User: What chemical problem does this site pose? The target is a bacterial polymerase nucleotidyl transferase domain-containing protein, and the binder is a 92-residue minibinder.

Target: MNITAFLEAVIAWAEDRCDVVGRALVGSYARGVARPDSDIDLVILSESPADLLDGSWPARFGDVQSSSIEDYGASKSRRIFYCNGLEVEFGIAAPNWASIPLDAGTKRVLTDGVKVLYDPKQLLRAANQAARA

Starting binder: QNRKAPRFGDLLVIRLVEAEQNGRAREFGRLIREADALARAGASADELKVKFREIAERFGVSESDTARGLSPEVTASDLKGVAENVADAVDN

Structure prediction before any mutation:
């Protein structure tokens, strides 16, 4: 699965869930400077973040080779190594991660580069506008 | 919540990521900036849909996704939002 197909699958998955309220690409893919071996960095805003820190939902996007949980304080992530060679960091946070006025960590992530991919409540777009003001 | 236009915008952002990988980012950006300029100038929903259909066809958004995202209930205000959001992704 290439990154285009992967990102479309993540949109479809997010639309099927009532708890996901935002999703964005961050990191080198958001900046348009990713290499073939670059990881894919996503931020997912969920009304129920704990539910995303567990469960088999990442297997929806391919066969999982290994996974781990990383803790960044205000957010946690699931890092997934897929058998097809994709490495994905799913950053998982409550909607208040995007609250204005922005936390310094959130502002740094957004100003480093973001492409908003699913934002039905305009949370991520408003936060990005605030970060760039 | 009407998510047809926002979802279409999200699919365009995915095609921007693909365009960046394939050396087509400048072409994508030019067309999106044209759509954004039309929206800021007050173009009708029909005019914006013609422009967005061109972009979708060039960058491989499927006909069914394009028809859904540009369906009759999608307004000029919706498409102005799409143009703004995709242009922000281009400028990132």
């Amino acid at each position: 699965m290439n990154i285009t197909a992967f990102l479309e699958a993540v949109i479809a998955w997010a639309e099927d869930r009532c708890d996901v309220v935002g999703r964005a690409l961050v990191g080198s893919y958001a900046r348009g400077v990713a290499r073939p071996d670059s990881d894919i960095d996503l931020v997912i805003l969920s009304e129920s973040p704990a539910d995303l820190l567990d469960g088999s939902w990442p297997a929806r996007f391919g066969d999982v080779q290994s996974s781990s949980i990383e803790d960044y304080g205000a957010s946690k992530s699931r890092r997934i190594f897929y058998c097809n060679g994709l490495e994905v960091e799913f950053g998982i946070a409550a909607p208040n991660w995007a609250s204005i006025p922005l936390d310094a960590g959130t502002k740094r992530v957004l100003t480093d580069g973001v492409k908003v991919l699913y934002d039905p409540k305009q949370l991520l777009r408003a936060a990005n506008q605030a970060a760039r003001a | 919540q009407n998510r047809k236009a926002p979802r279409f915008g999200d699919l365009l952002v995915i095609r921007l990521v693909e365009a960046e990988q394939n050396g087509r980012a400048r072409e994508f950006g030019r067309l999106i900036r044209e759509a954004d300029a039309l929206a800021r100038a007050g173009a009708s929903a029909d005019e914006l849909k013609v422009k967005f259909r061109e972009i979708a066809e060039r960058f491989g958004v499927s006909e069914s996704d394009t028809a859904r995202g540009l369906s009759p209930e999608v307004t000029a205000s919706d498409l102005k939002g799409v143009a703004e959001n995709v242009a922000d992704a281009v400028d990132n």

Advisor: The site mixes greasy and charged side chains, and a binder has to cover the former without stranding the latter. The target's L7, I11 and L117 lie among acidic E8 and E15 and basic K115 and R125. The binder meets them mainly with helices 1 and 5. Every structure and binding effect here comes from a prediction model, with nothing measured.

User: The starting binder is the first reference, the best design so far. Its Q21, in helix 1, grazes target Y29 and A34, and its N85, in helix 5, hydrogen-bonds to target R125. Tighter or looser binding after Q21V and N85D?

Advisor: Looser, by prediction. D85 forms a salt bridge with R125 and V21 still brushes Y29, but binder R7 loses its bridge to target E15. One new charge pair may simply cost another.

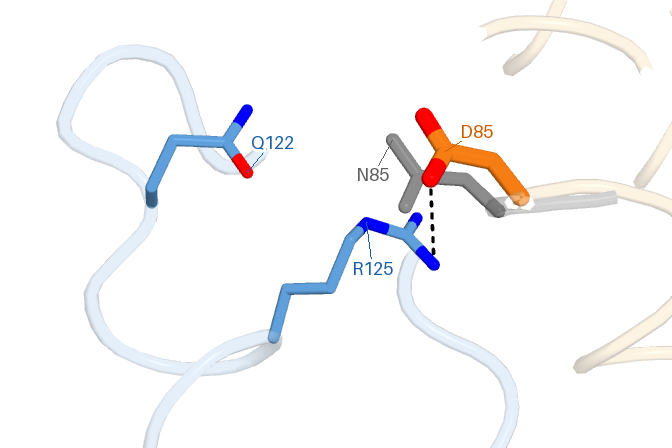
N85D near target Q122 and R125, with the old side chain gray, the new one orange and target residues blue. Here and below, any dashes link polar atoms that lie close in one sampled model; the discussion ignores those that don't recur across predictions.

User: Binder Q1 has no steady contact, and N92, at the other end, hydrogen-bonds to the backbone of target A30. Which way do Q1Y and N92T shift affinity?

Advisor: Neither way; predicted affinity holds, and the reference stays. Y1 finds no partner, while T92 settles against target G113 and V114, bonding to the latter's backbone. The tail seems to trade one foothold for another.

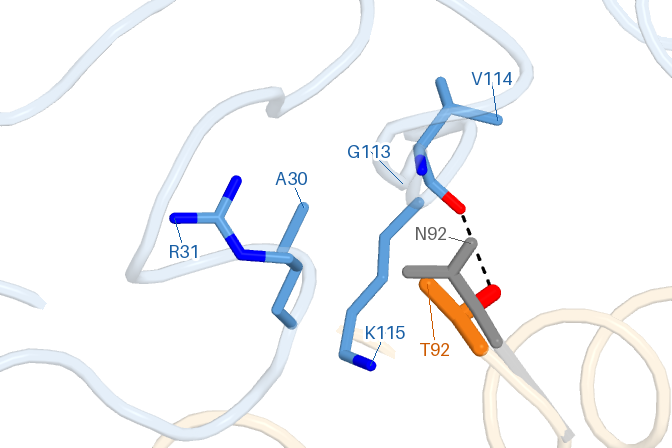
N92T with target A30, G113 and V114.

User: In helix 1, binder L11 skims target E8 and L16 rests on target K115. Do L11D and L16M leave binding better or worse than the reference?

Advisor: Worse, in the model. M16 still rests on K115, but D11 has no lasting contact. An acid near E8 is plausibly unwelcome, though the methionine may share the blame.

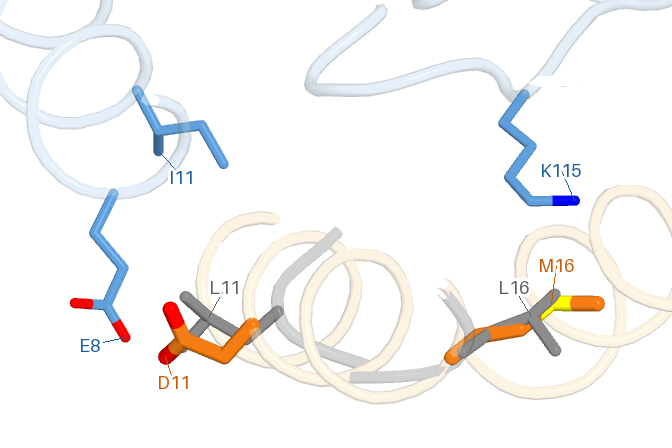
L11D and L16M with target E8, I11 and K115.

User: Binder D10 touches target L117 and pairs with R125, while binder E20 touches target G32 and pairs with K115. Do D10F and E20Q impair binding?

Advisor: No, predicted binding is intact, though no better. Both salt bridges go, but F10 spreads along target V116 to D119, Q20 stays on G32, and binder D88 takes over R125. The added packing and replacement bridge may offset the losses.

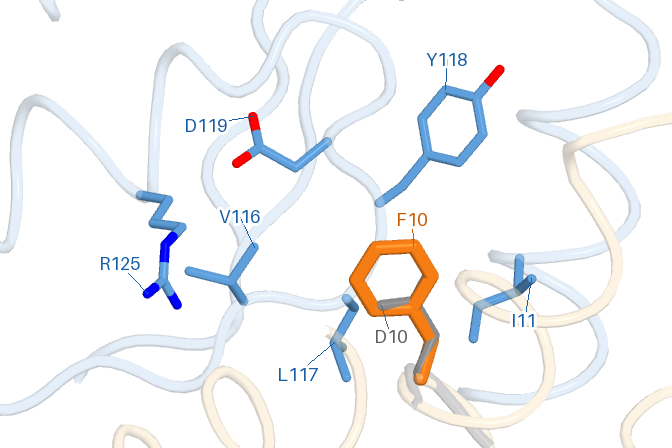
D10F with target V116 to D119 and R125.

User: Also in helix 1, binder R3 pairs with target E15 and touches P120, and binder E18 lies against target T4. Tighter or looser after R3A and E18D?

Advisor: Neither, really, as modelled. A3 lets go of the target and D18 stays on T4. R3's bridge looks dispensable, perhaps because binder R7 also pairs with E15.

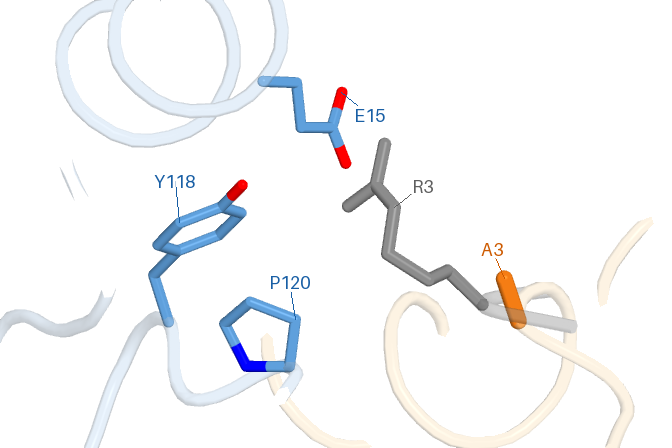
R3A with target E15, Y118 and P120.

User: Binder V13 sits against target K115 and L117, and binder A89 touches K115 with a backbone hydrogen bond. Where does affinity go with V13W and A89Q?

Advisor: Down, the model predicts. W13 reaches target L25, and both new residues bond to the backbone of target V116. However, binder D10 ends up near like-charged target E15, and binder N85 stops packing on R125. The extra bulk may shift how the binder sits.

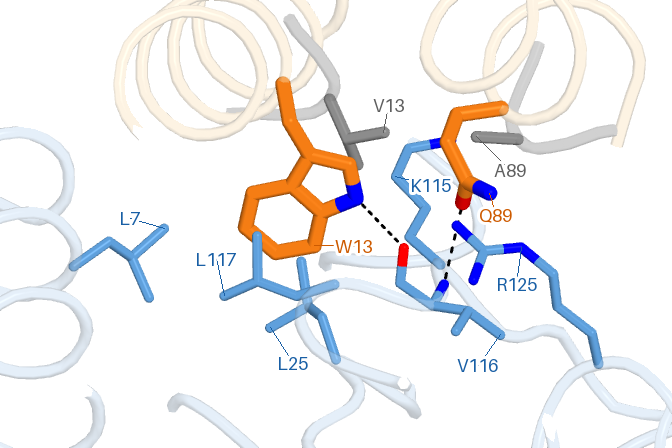
V13W and A89Q with target L25, K115, V116 and L117.

User: Binder R7 pairs with target E15, and D10 with target R125. Better or worse with R7E and D10L?

Advisor: Far worse, by prediction. L10 lies on target I11 and L117, but both bridges vanish and E7 faces the negative E15. Since the design with D10F tolerates losing that acid, repulsion is the likelier culprit, although leucine may also fit poorly.

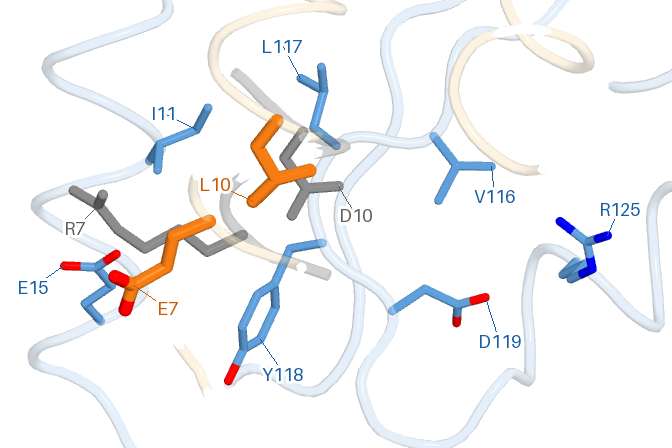
R7E and D10L with target I11, E15, L117 and R125.

User: Neither binder F52, in helix 3, nor E84, in helix 5, steadily touches the target. Do F52L and E84Q impair binding?

Advisor: No, they improve predicted binding, and this design becomes the reference. Neither new residue makes steady contact, and the only addition is binder R3 against target Y118. The contacts don't explain the gain.

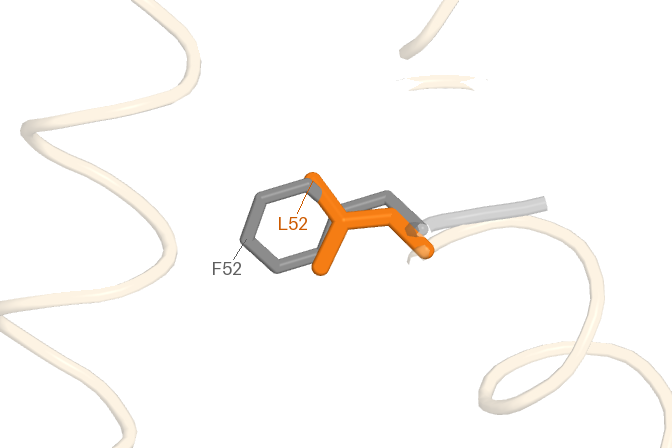
F52L, with no target residue near enough to be drawn.

User: Binder I14, midway along helix 1, nestles among target T4, L7, E8 and I11, while E18 now only grazes T4. Tighter or looser after I14K and E18N?

Advisor: Much looser in the prediction, which can no longer place the binder with confidence. There are thus no new contacts to trust. Pushing a charge into a largely greasy patch is the probable cause, though E18N isn't tested alone.

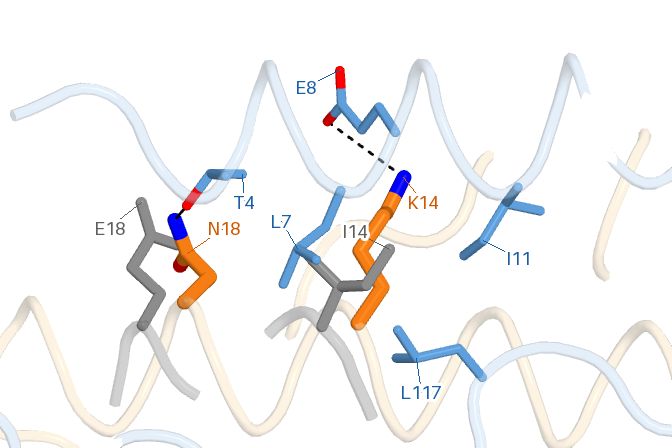
I14K and E18N with target T4, L7, E8 and I11.

User: Binder R3 now pairs with target E15 and leans on Y118, and E18 still grazes T4. Which way do R3V and E18S move affinity?

Advisor: Predicted affinity drops. V3 disengages, S18 hardly reaches T4, and binder Q21 leaves target Y29. Given how little the design with R3A changes, the lost bridge alone is an unconvincing explanation. Serine, a weak helix former, may contribute.

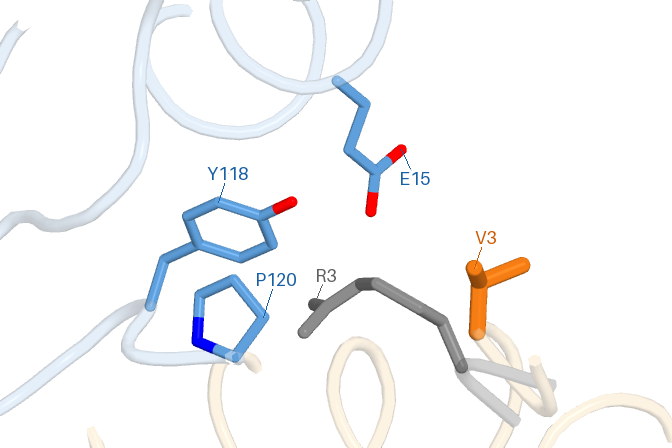
R3V with target E15, Y118 and P120.

User: Take binder E18 again, beside target T4, with E20, which touches target G32 and bridges to K115. Better or worse with E18K and E20W?

Advisor: Far worse, as computed. K18 barely reaches T4. W20 lies on G32 and K115 without a salt bridge, and binder V17 and Q21 lose their packing. As the design with E20Q holds up, the ring's bulk may matter more than the missing charge, and K18 could add to the damage.

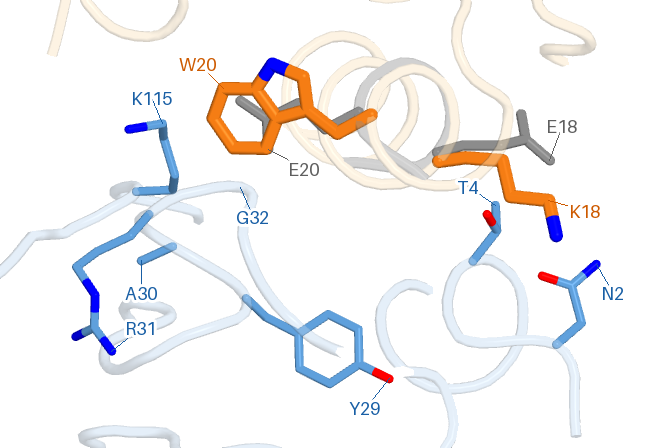
E18K and E20W with target T4, G32 and K115.

User: In this reference, binder R7 pairs with target E15, and D10 lies on target I11 and L117. Do R7F and D10E impair binding?

Advisor: No, modelled binding improves, making this the reference, with F52L and E84Q retained. F7 covers I11, and binder R68, from helix 4, takes over E15. E10 keeps the packing and adds a salt bridge to target R23, probably because it reaches one carbon farther.

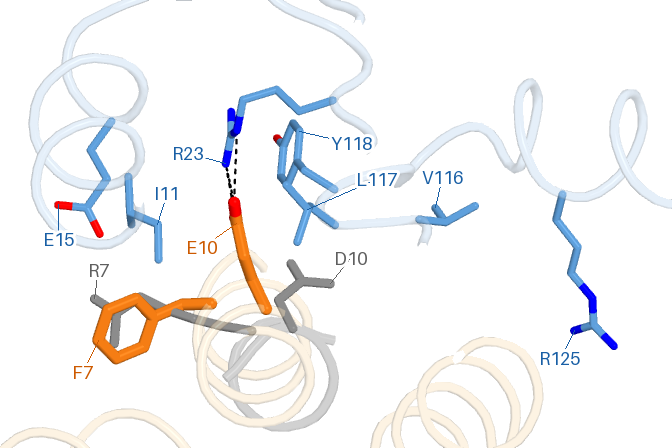
R7F and D10E with target I11, E15, R23 and L117.

User: Binder F7 sits on target I11, and E34, in helix 2, has no steady contact. Tighter or looser after F7R and E34Q?

Advisor: Neither, really, the model says, so the reference stands. R7 reclaims target E15 from binder R68, and Q34 stays out of contact. Position 7 apparently accepts either residue, which hints that D10E supplies much of the preceding gain.

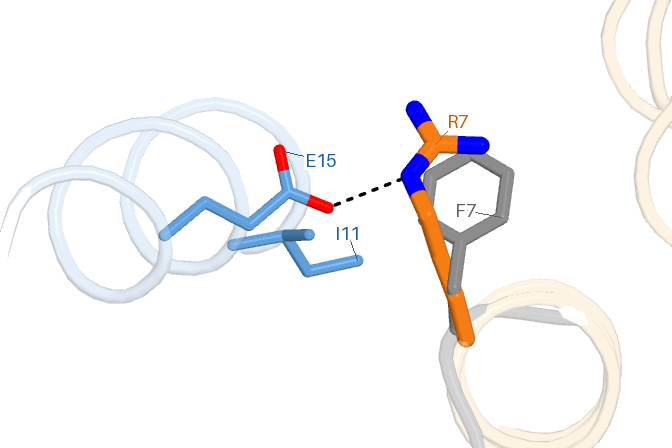
F7R with target I11 and E15.

User: Binder E10 touches target I11 and L117 and pairs with R23, and binder Q84 now packs on and hydrogen-bonds to target R125. Where does affinity go with E10I and Q84S?

Advisor: Sharply down, by prediction. S84 keeps the hydrogen bond and I10 adds contact with target Y118, but the bridges to R23 and E15 disappear. Isoleucine's extra packing seems a poor substitute for glutamate's reach, though the shorter S84 may also cost something.

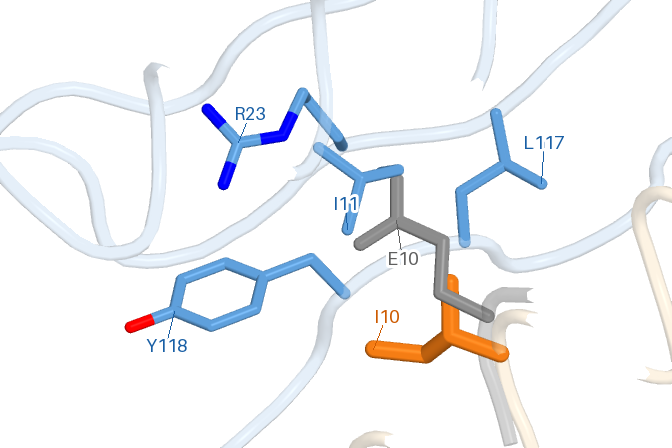
E10I with target I11, R23, L117 and Y118.

User: Binder R3 now just brushes target R17 and Y118, and N92 rests on target V114, bonding to its backbone. Better or worse with R3I and N92H?

Advisor: Neither; predicted binding is about equal. I3 skims Y118, while H92 moves over to bond with target N128 and touch R132. Both ends of the binder seem adaptable.

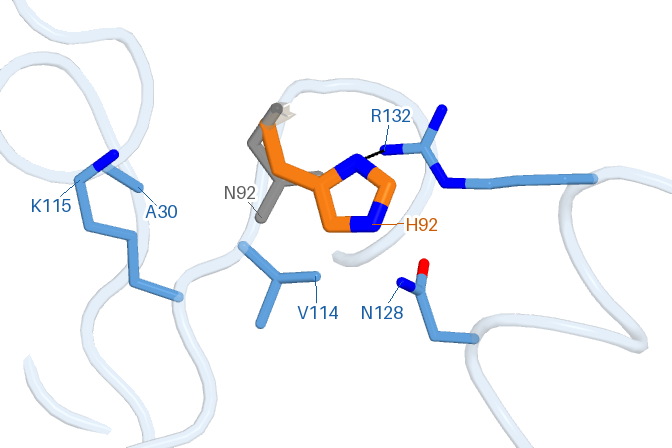
N92H with target V114, N128 and R132.

User: Binder V17 fits against target I3, Y29 and K115, and E20 still touches G32 and pairs with K115. Do V17I and E20F impair binding?

Advisor: Yes, severely, in the prediction. I17 shifts to target L25 and F20 keeps only G32, while binder V13 and A89 also come off K115. Larger side chains here probably disrupt the close fit around that lysine.

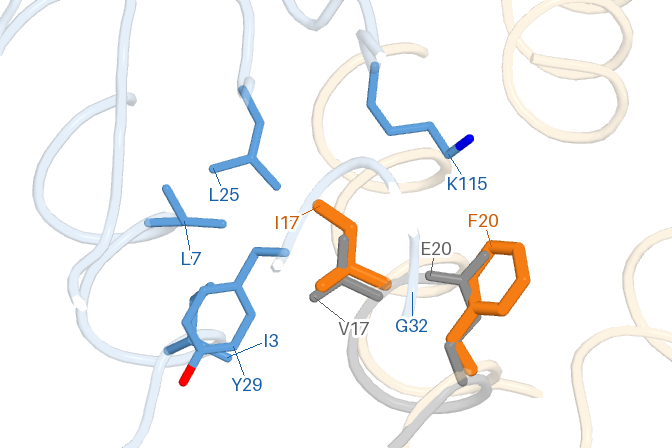
V17I and E20F with target L25, Y29, G32 and K115.

User: Binder R15, in helix 1, pairs with target E8, and Q84 bonds to target R125. Tighter or looser after R15Y and Q84R?

Advisor: Neither, really, as computed. Y15 lies on target T4 and E8 and hydrogen-bonds to the latter, plausibly replacing the bridge. R84 sits near like-charged R125, and binder D65 near E8, so gains and penalties may cancel.

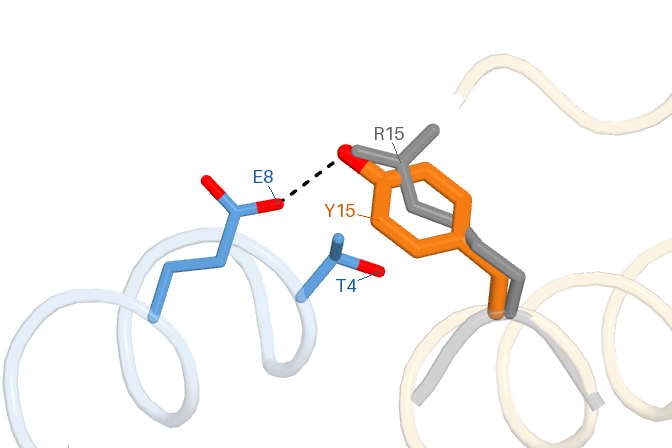
R15Y with target T4 and E8.

User: Binder E10 bridges to target R23, and its neighbor L11 now packs against target E8 and I11. Which way do E10L and L11V shift affinity?

Advisor: Steeply downward, the model predicts. L10 stays on target I11 and L117 but cannot pair with R23, and V11 falls out of contact. Binder F7 and V13 lose packing too. The missing bridge and shorter side chain may together loosen this stretch of helix 1.

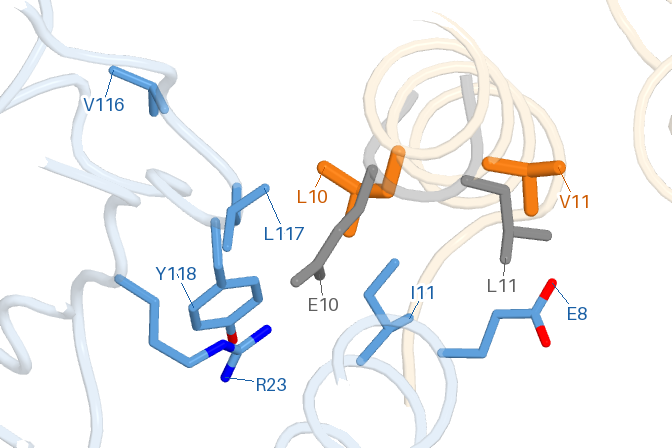
E10L and L11V with target E8, I11, R23 and L117.

User: Binder L16 rests on target K115, and V17 on I3, Y29 and K115. Better or worse with L16M and V17I?

Advisor: Worse, as modelled. Both still touch K115, but I17 exchanges I3 and Y29 for target L25, and binder V13 slips off K115. The same shift in both V17I designs suggests that its extra carbon fits badly, although L16M also appears only in designs predicted to be weaker.

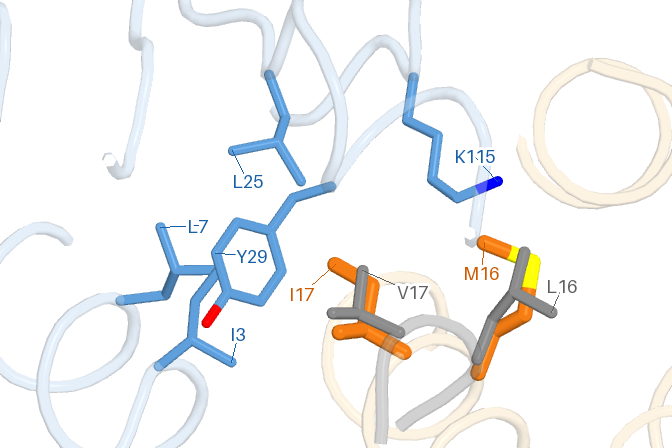
L16M and V17I with target I3, L25, Y29 and K115.

User: Which design comes out best, and what does this target want from a binder?

Advisor: The best carries R7F, D10E, F52L and E84Q. It is predicted to bind better than the start, with a confidently modelled interface.

Final binder: QNRKAPFFGELLVIRLVEAEQNGRAREFGRLIREADALARAGASADELKVKLREIAERFGVSESDTARGLSPEVTASDLKGVAQNVADAVDN

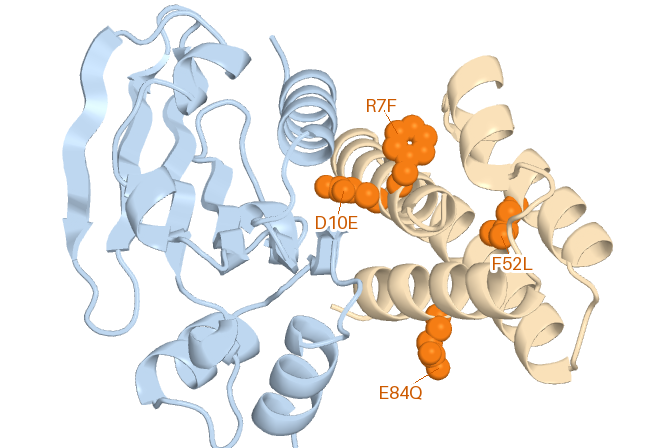
The final complex, with the target pale blue, the binder pale orange and side chains that differ from the start as orange spheres.

Advisor: Because the mutations come in pairs, single-position preferences are inferences. The predictions favor a compact, nonpolar face on binder helix 1: I14 against target T4, L7 and E8, L11 against E8 and I11, V13 against K115 and L117, L16 on K115, and V17 against I3, Y29 and K115.

Around that face, they favor complementary charges, especially binder E10 reaching target R23, along with E20 at K115, D88 at R125, and an arginine at 7 or 68 for E15. Helix 5 also offers Q84 to R125 and a small A89 to K115. Binder position 7 accepts phenylalanine or arginine, 15 accepts arginine or tyrosine, and 3 and 92 tolerate several residues.

The predictions argue against a charge at binder position 14, acids at 7 or 11, leucine or isoleucine at 10, and added bulk at 13, 17, 20 or 89, where the binder closes around target K115.